# A nanobody against an SGNH hydrolase-type esterase domain

Our target is an SGNH hydrolase-type esterase domain-containing protein from Aquisphaera giovannonii. Its site runs from a helix through a loop into an exposed strand, with a second helix alongside. Every structure and binding effect we will discuss is computed, not measured.

Here is the target: MLVAGDFADFVRVIRSRLPKTEIVFIGSSPAPVRWGQADKNRELNRLVREMALSMPRVTFVDAFDVPLGPDGQARPELFVEDRLHFSPEGYRLLADRVRPFLAD

And here is the starting nanobody: QVQLVETGGGLVQPGGSLRLSCTASGFKVENHYNTWYRQAPGKQRELVAVIGSGGHGTNYTDSVRGRFTISRDNTKNMVYLQMNSLKPEDTAVYYCNVGDPYSWGQGTQVTVSS

Structure prediction before any mutation:
């Protein structure tokens, strides 16, 4: 699992090789099999978003609610049988969320 | 503390124009993608416009492309949405934000009505 310090190290490594590139970081989403970690995911996403706000050309995309239904629970059909990895529809919804931040 | 405050909404006739303003504090708008969203009654909030960091690259949802223009003033730390040729379906509360957020301000109401 990514911790906030690992995010800062990741950005630093990218900047050492690609100092001007746009970084779009996709935050974590809760999987049904790991639903007990949803609160930790929210807190990690909050911390990473706040760190990113101080960094030039870094944009955080909070994909937390991509797999959630109206009841706030993960939609099982958006995951494959392991209840951890996105199905093709799950990946399509994630791609739709991220696409506006990748275009020039 | 990060804050974004939307202003400039109002009542206009179809075909009219409005300019929305977003005052940001707690971060520099020039460093990030800035966004406008809207939410019509009974509908889910939708992304309307995006402007990339450094002022490069804009994107719009299809229903507003060619009519709306997102821009920003880095000196004032403000983001704008110029809305021209307004239609009744543009009626909504408009929100600005940074990236893809989890929290929202009060927004500013835009009503397009005869």
């Amino acid at each position: 699992m990514l911790v906030a310090g690992d995010f800062a190290d990741f950005v630093r490594v990218i900047r050492s090789r690609l100092p001007k590139t746009e970084i779009v970081f996709i935050g974590s989403s809760p999987a049904p099999v790991r639903w007990g970690q949803a609160d930790k995911n929210r807190e990690l996403n909050r911390l990473v978003r706040e760190m990113a706000l101080s960094m030039p050309r870094v944009t955080f995309v909070d994909a937390f609610d991509v797999p959630l239904g109206p009841d706030g629970q993960a939609r099982p059909e958006l995951f494959v049988e392991d209840r951890l990895h996105f199905s093709p529809e799950g990946y399509r919804l994630l791609a739709d969320r991220v696409r506006p931040f990748l275009a020039d | 503390q990060v804050q974004l405050v939307e202003t400039g909404g109002g009542l206009v006739q179809p075909g009219g124009s409005l300019r929305l303003s977003c005052t940001a504090s707690g971060f520099k708008v020039e460093n990030h993608y800035n966004t406008w969203y809207r939410q019509a009654p009974g509908k889910q909030r939708e992304l309307v416009a995006v402007i990339g960091s450094g002022g490069h690259g804009t994107n719009y949802t299809d229903s507003v492309r060619g009519r709306f223009t997102i821009s920003r003033d880095n000196t004032k730390n403000m983001v704008y949405l110029q809305m021209n040729s307004l239609k009744p379906e543009d009626t909504a509360v408009y929100y600005c934000n940074v990236g893809d957020p989890y929290s929202w301000g009060q927004g500013t109401q835009v009503t397009v009505s005869s």

We number each chain sequentially, without an antibody scheme. On the target, the first helix presents Arg49 and Leu53, the loop Pro56 and Arg57, and the strand Val58 to Val61. Pro100 and Phe101 belong to the second helix, and Glu22 to a nearby loop.

The nanobody's CDR1 and CDR3 hydrogen-bond to the backbone along this site, while CDR2 reaches Glu22 and Phe101. Replacements are always in the binder, and each mutant is made from the current lead, initially the starting design.

## 1. Positions 99 and 102

In our computational screen, Gly99→Phe/Tyr102→Asn is predicted to weaken binding. Both sit in CDR3, where the glycine skims the target's strand and the tyrosine rests against target Arg49. The mutant cannot be placed reliably. Asparagine may offer too little surface to the arginine, but we cannot separate the two replacements.

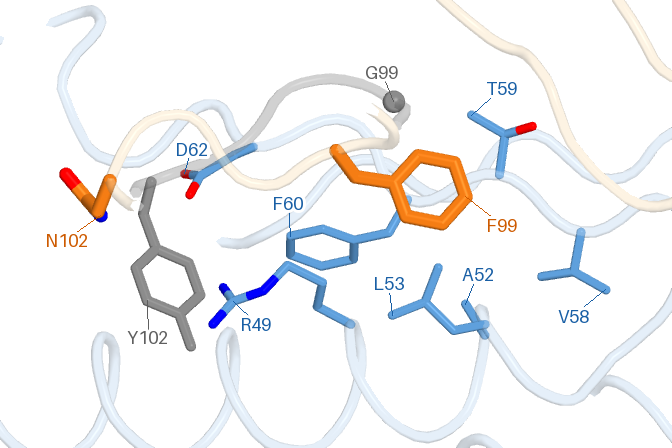
Gly99→Phe/Tyr102→Asn near target Arg49, Leu53 and Phe60, with old side chains gray, new ones orange and target residues blue. Only one of the repeated predictions is pictured each time, with dashes for its possible hydrogen bonds; the description keeps to bonds found in a majority of the models.

## 2. Positions 32, 53 and 99

For the variant His32→Tyr/Ser53→Pro/Gly99→Phe, predicted affinity falls below the current lead's. His32 in CDR1 hydrogen-bonds to the backbone of target Leu53 and Val58, and Ser53 in CDR2 to target Glu22. Tyrosine and proline probably cannot reproduce those bonds, though without a dependable pose the cause stays open.

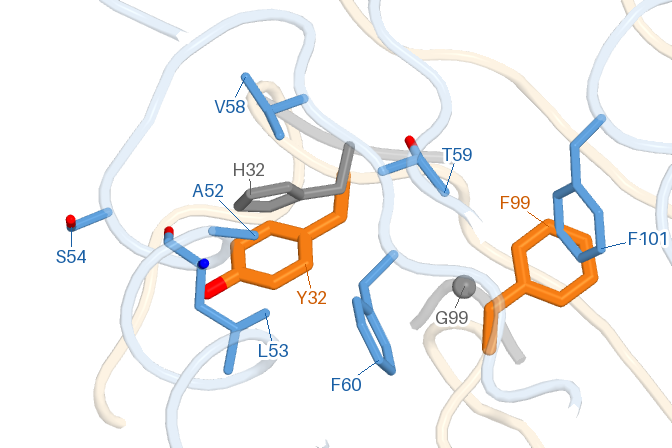
His32→Tyr/Gly99→Phe, laid onto the earlier pose, near target Leu53, Val58 and Phe60.

## 3. Positions 33 and 59

Computed scoring places Tyr33→Arg/Asn59→Ser below the current lead. Tyr33 in CDR1 lies against target Thr59 and Phe101 and hydrogen-bonds to both, whereas Asn59 in CDR2 only grazes target Pro100. The mutant's position is uncertain; a long, charged arginine may fit that partly hydrophobic spot poorly.

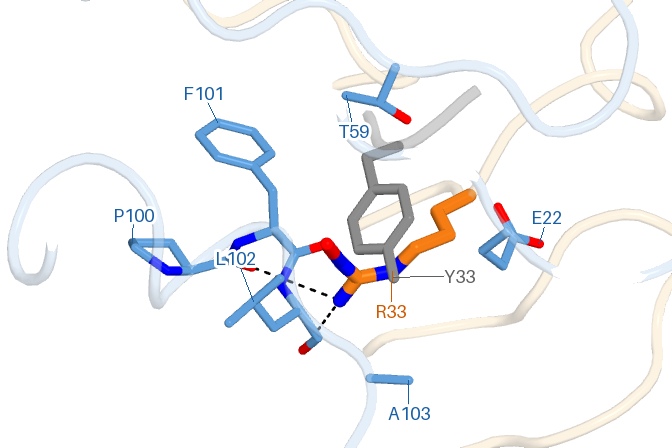
Tyr33→Arg near target Glu22, Thr59 and Phe101.

## 4. Positions 27 and 102

Our screen predicts that Phe27→Val/Tyr102→Leu weakens binding. These rings, in CDR1 and CDR3, cover Leu53 and Arg49 on the target's first helix. No trustworthy pose emerges, perhaps because the smaller aliphatic side chains cover that helix less well.

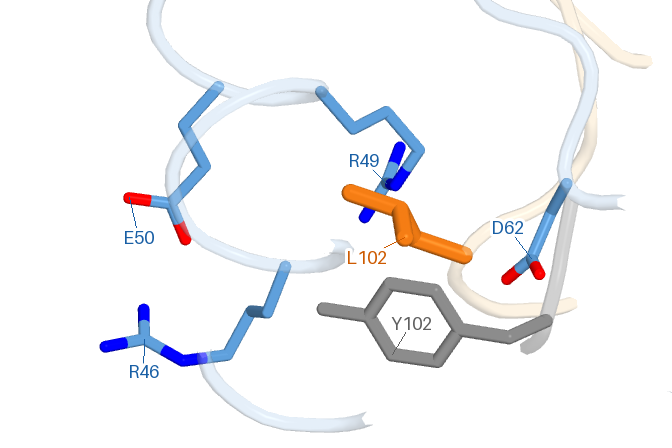
Tyr102→Leu, laid onto the earlier pose, near target Arg46, Arg49 and Glu50.

## 5. Positions 31, 57 and 101

With Asn31→Asp/Gly57→Arg/Pro101→Asn, predicted affinity rises, and this mutant becomes the current lead. In CDR1, Asp31 keeps the asparagine's contact with target Pro56 and its backbone bond to target Arg57.

The other two positions had no lasting contacts. Now the binder's Arg57, in CDR2, brushes target Glu22 and Ala103, and Asn101, in CDR3, brushes target Arg49 and Asp62. Complementary charges may help, but such light contacts do not tell us which replacement matters.

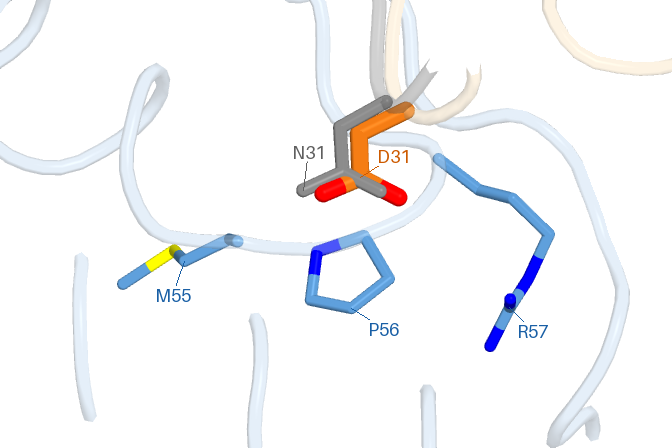
Asn31→Asp beside target Met55, Pro56 and Arg57.

## 6. Positions 27, 31 and 52

Scoring puts Phe27→Val/Asp31→Gln/Gly52→Val far below the current lead in predicted binding. We lose the ring over target Leu53, lengthen the side chain beside target Pro56, and add bulk in CDR2 near target Glu22. No pose is reliable, so any of these could be responsible, although Val27 has now appeared in two weaker mutants.

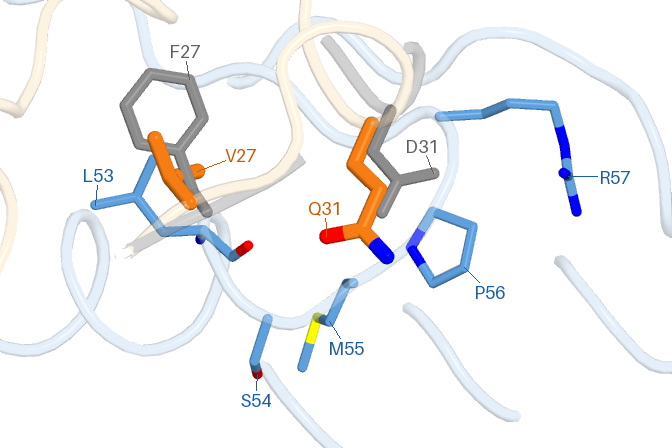
Asp31→Gln/Phe27→Val, laid onto the earlier pose, near target Leu53, Pro56 and Arg57.

## 7. Positions 33 and 100

In our screen, Tyr33→Arg/Asp100→Met is predicted to weaken binding sharply. Tyr33 in this lead touches target Glu22, Val24, Thr59 and Phe101. Asp100 in CDR3 makes a backbone bond with target Phe60 and a salt bridge with target Arg97. The mutant finds no convincing placement, plausibly because both positions beside the strand are disturbed together.

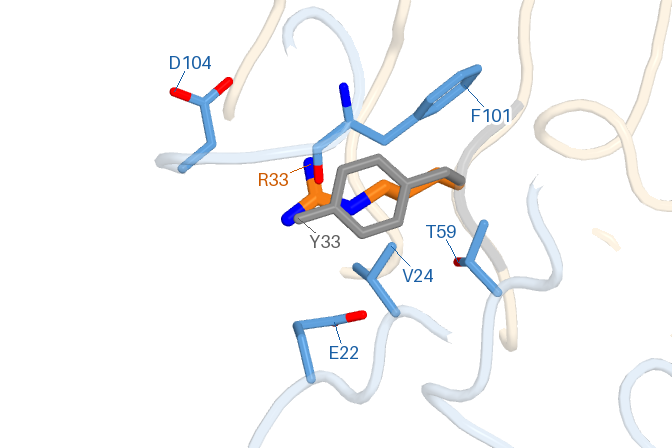
Tyr33→Arg among target Glu22, Val24, Thr59 and Phe101.

## 8. Positions 99 and 101

The variant Gly99→Thr/Asn101→His has lower predicted affinity than the current lead. Both original CDR3 residues touch the target only lightly, and the new pose is uncertain, so contacts explain little. Threonine branches next to the backbone and might restrict the loop's shape.

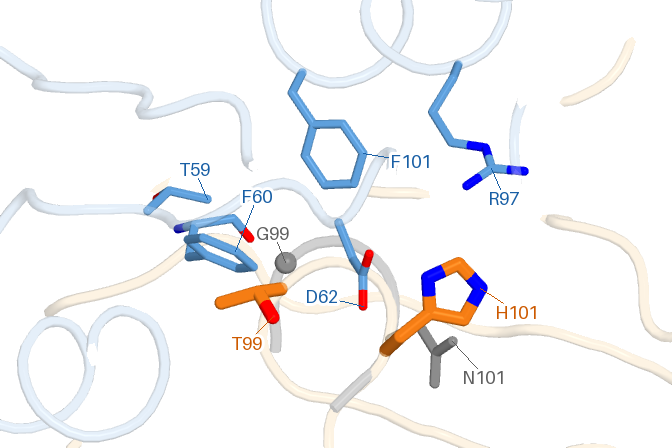
Gly99→Thr/Asn101→His near target Thr59, Phe60 and Asp62.

## 9. Positions 50 and 99

Computed scoring places Val50→Leu/Gly99→Val far below the current lead. Val50 in CDR2 sits against target Phe101, which Gly99 also skims. We get no dependable pose. Leucine may crowd that ring, or valine, branched like threonine, may strain CDR3.

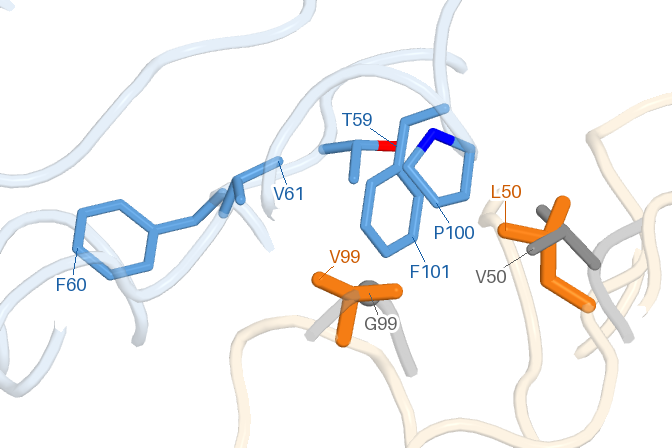
Gly99→Val/Val50→Leu near target Thr59, Pro100 and Phe101.

## 10. Positions 54 and 100

Our screen predicts that Gly54→Phe/Asp100→Ser leaves binding about unchanged, so the current lead stays. In CDR2, Phe54 leans on target Glu22 and Arg57, where glycine hardly reached. Ser100 gives up the aspartate's bonds to target Phe60 and Arg97 but hydrogen-bonds to the backbone of target Asp62, which binder Asn101 now also engages. Gains and losses may cancel.

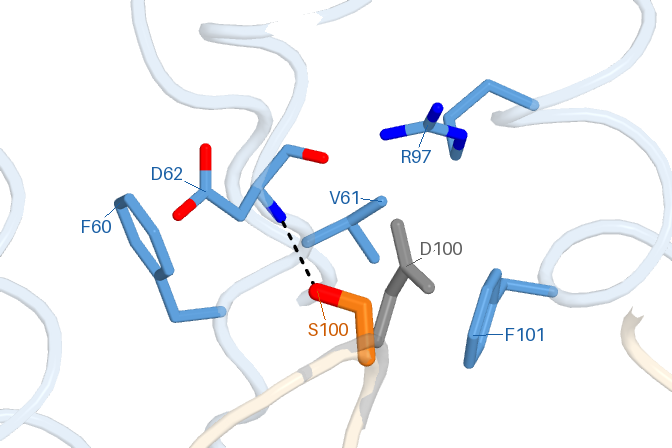
Asp100→Ser near target Phe60, Asp62 and Arg97.

## 11. Positions 31 and 33

For Asp31→Leu/Tyr33→Leu, predicted affinity decreases. In CDR1, a hydrophobic side chain replaces the charge near target Pro56 and Arg57, and another replaces the ring against target Thr59 and Phe101. The pose is unresolved; leucine may suit either partly polar setting poorly.

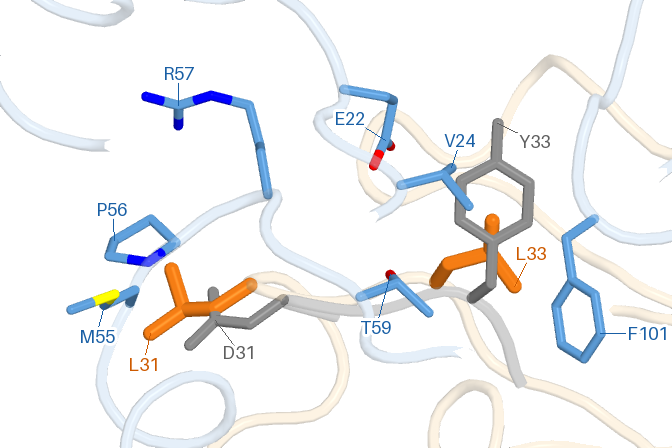
Tyr33→Leu/Asp31→Leu near target Pro56, Arg57, Thr59 and Phe101.

## 12. Positions 53 and 57

Scoring puts Ser53→Pro/Arg57→Pro about level with the current lead in predicted binding, and we keep neither replacement. Pro53 loses the serine's hydrogen bonds to target Glu22, and Pro57 has no persistent contact. Binder Tyr33 and Asp100 also lose interactions, while Asn101 gains a bond to target Asp62. Apparently these CDR2 contacts are dispensable here.

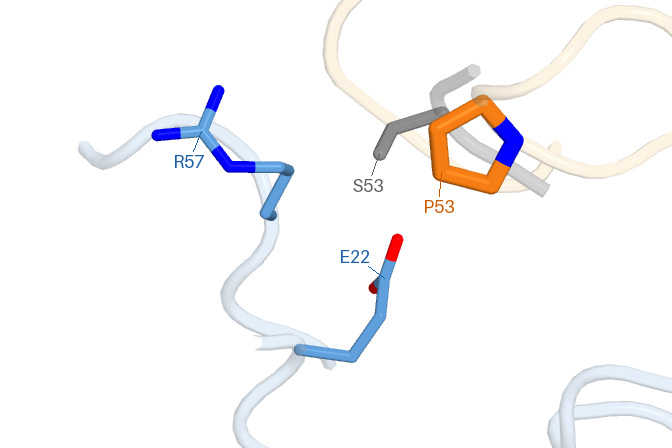
Ser53→Pro beside target Glu22 and Arg57.

## 13. Positions 33 and 50

In our screen, Tyr33→Trp/Val50→Ile is predicted to weaken binding. Both original residues touch target Phe101, and both replacements are larger. Crowding is a reasonable inference, though we have no reliable pose to confirm it.

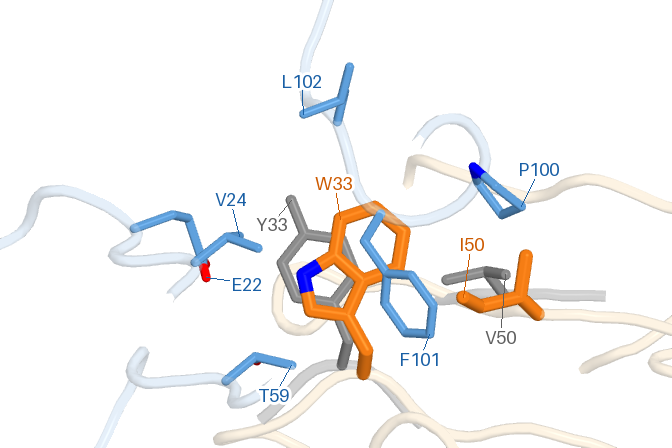
Tyr33→Trp/Val50→Ile near target Thr59, Pro100 and Phe101.

## 14. Positions 31, 33 and 53

The variant Asp31→Asn/Tyr33→Phe/Ser53→Gly roughly matches the current lead in predicted affinity and is not carried forward. Asn31 keeps its contacts and adds a backbone bond to target Val58. Phe33 preserves the ring's packing but loses the hydrogen bond to target Phe101, and Gly53 holds target Glu22 through its backbone alone. Neither hydroxyl seems essential.

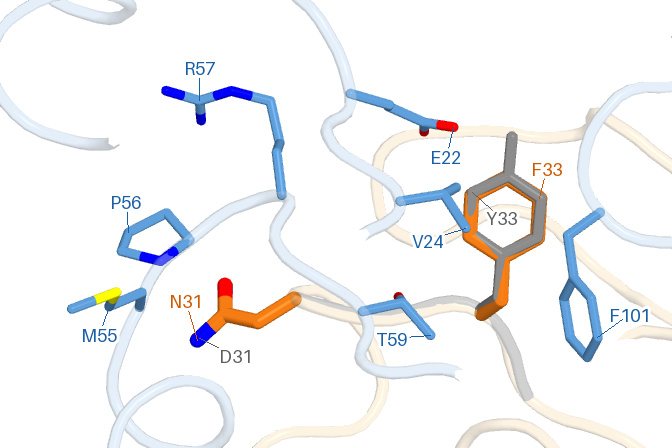
Tyr33→Phe/Asp31→Asn near target Pro56, Arg57, Thr59 and Phe101.

## 15. Positions 98 and 100

Computed scoring places Val98→Ile/Asp100→Gln about level with the current lead, which we retain. In CDR3, Ile98 touches target Leu53 more lightly than valine does. Gln100 simply rests against target Arg97, without the salt bridge or the backbone bond to target Phe60. Again, the aspartate's charge appears optional.

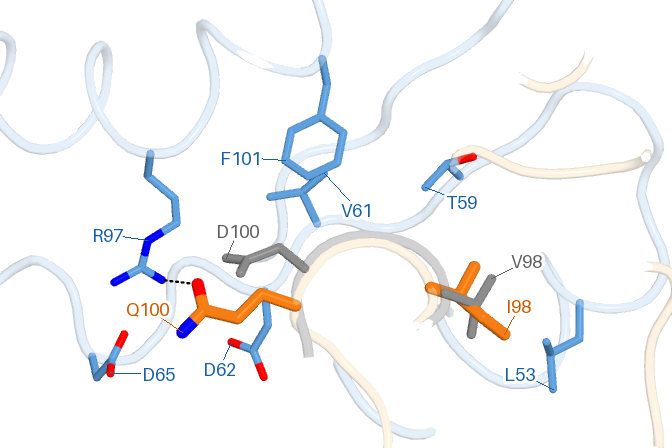
Asp100→Gln/Val98→Ile near target Leu53, Val61 and Arg97.

## 16. Positions 99 and 100

Our screen predicts that Gly99→Phe/Asp100→Ser strengthens binding, making it the current lead. Phe99 nestles between helix and strand, against target Arg49, Ala52, Leu53, Thr59 and Phe60. Ser100 keeps the backbone bond to target Phe60 and trades the salt bridge for a bond to the backbone of target Asp62. Binder Tyr33 loses touch with target Val24, and Ser53 loses its backbone bond to target Glu22.

Filling that groove plausibly helps. Yet Phe99 also appears in mutants 1 and 2, so it may need Ser100, the new lead's other residues, or intact His32 and Tyr102.

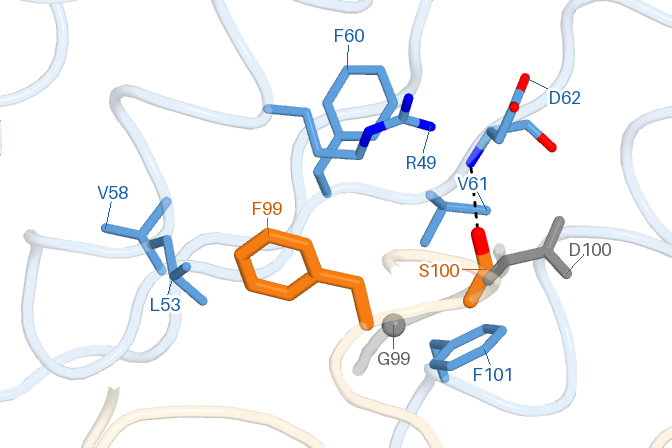
Asp100→Ser/Gly99→Phe near target Arg49, Leu53, Phe60 and Asp62.

## 17. Positions 99 and 101

With Phe99→Leu/Asn101→Leu, predicted affinity drops steeply, and the pose becomes uncertain. Leucine may fill the groove beside target Leu53 less well than a flat ring. At binder position 101, it also puts a hydrophobic group where asparagine meets the charged target Asp62.

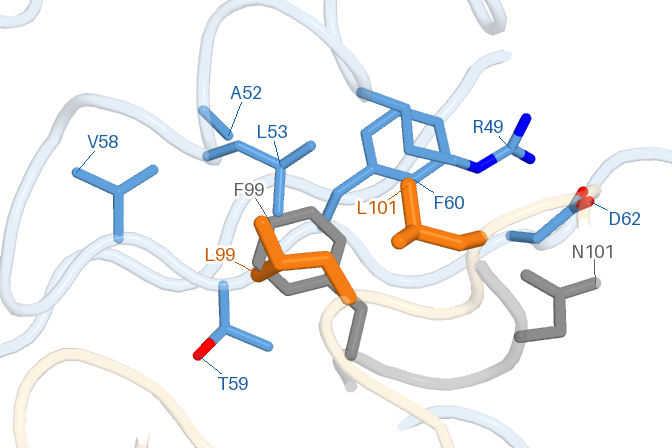
Phe99→Leu/Asn101→Leu near target Leu53, Phe60 and Asp62.

## 18. Positions 59 and 100

Scoring puts Asn59→Met/Ser100→Tyr far below the current lead in predicted binding. Met59 touches target Pro100, as asparagine does. Tyr100 lies against target Arg97 and Phe101, with its backbone bonded to target Asp62 instead of Phe60. Binder Tyr33 loses its hold on target Thr59 and its hydrogen bond to target Phe101, suggesting that the added bulk shifts the binder along the strand.

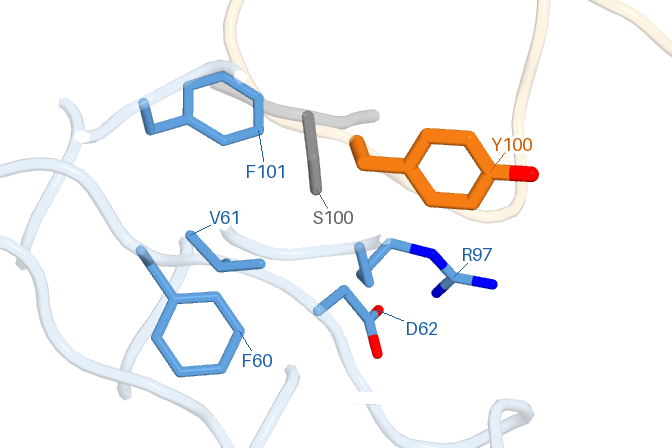
Ser100→Tyr near target Phe60, Asp62, Arg97 and Phe101.

## 19. Positions 27 and 33

In our screen, Phe27→Tyr/Tyr33→Ser is predicted to strengthen binding, and it becomes the current lead. Tyr27 keeps a ring on target Leu53. Ser33 preserves the backbone bond to target Thr59 and still touches target Phe101, while its hydroxyl bonds to target Glu22 and Thr59.

The binder's Arg57 now forms a salt bridge with target Glu22 and takes over the bond to target Phe101's backbone, perhaps using room the tyrosine vacates. Binder Ser53 loses its contacts, and Ser100 its backbone bond to target Phe60. Neither replacement is tested alone.

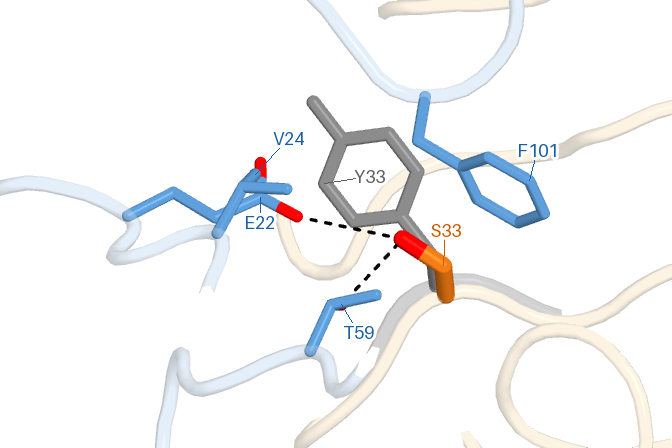
Tyr33→Ser among target Glu22, Val24, Thr59 and Phe101.

## What this target wants

Mutant 19 is our best design, predicted to bind far better than the start, with a moderately confident interface. It carries Phe27→Tyr/Asn31→Asp/Tyr33→Ser/Gly57→Arg/Gly99→Phe/Asp100→Ser/Pro101→Asn.

Its sequence is: QVQLVETGGGLVQPGGSLRLSCTASGYKVEDHSNTWYRQAPGKQRELVAVIGSGGHRTNYTDSVRGRFTISRDNTKNMVYLQMNSLKPEDTAVYYCNVFSNYSWGQGTQVTVSS

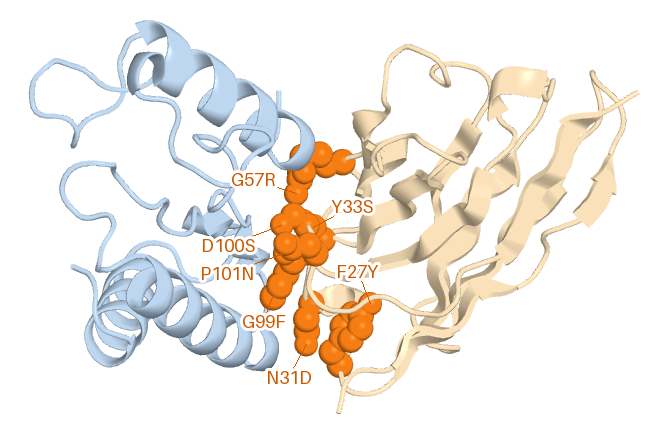
The final complex, with the target pale blue, the binder pale orange and side chains that differ from the start as orange spheres.

The predictions favor aromatic cover for the target's first helix: binder Tyr27 on Leu53, Tyr102 on Arg49 and Glu50, and Phe99 in the groove beside the strand, where it succeeds alongside Ser100.

Along the target's loop and strand, they favor compact polar residues in the binder: aspartate or asparagine at 31, histidine at 32, serine at 33 and 100, and asparagine at 101. Tyrosine and phenylalanine also fit at 33, but the small serine accompanies a salt bridge from binder Arg57 to target Glu22. Binder Val50 and Asn59 meet the target's second helix, while binder position 53 is tolerant.

Since replacements always come in groups, our cautions are inferences. On the binder, the predictions argue against valine at 27; arginine, leucine or tryptophan at 33; larger side chains at 50; valine, threonine or leucine at 99; methionine or tyrosine at 100; and giving up the ring at 102.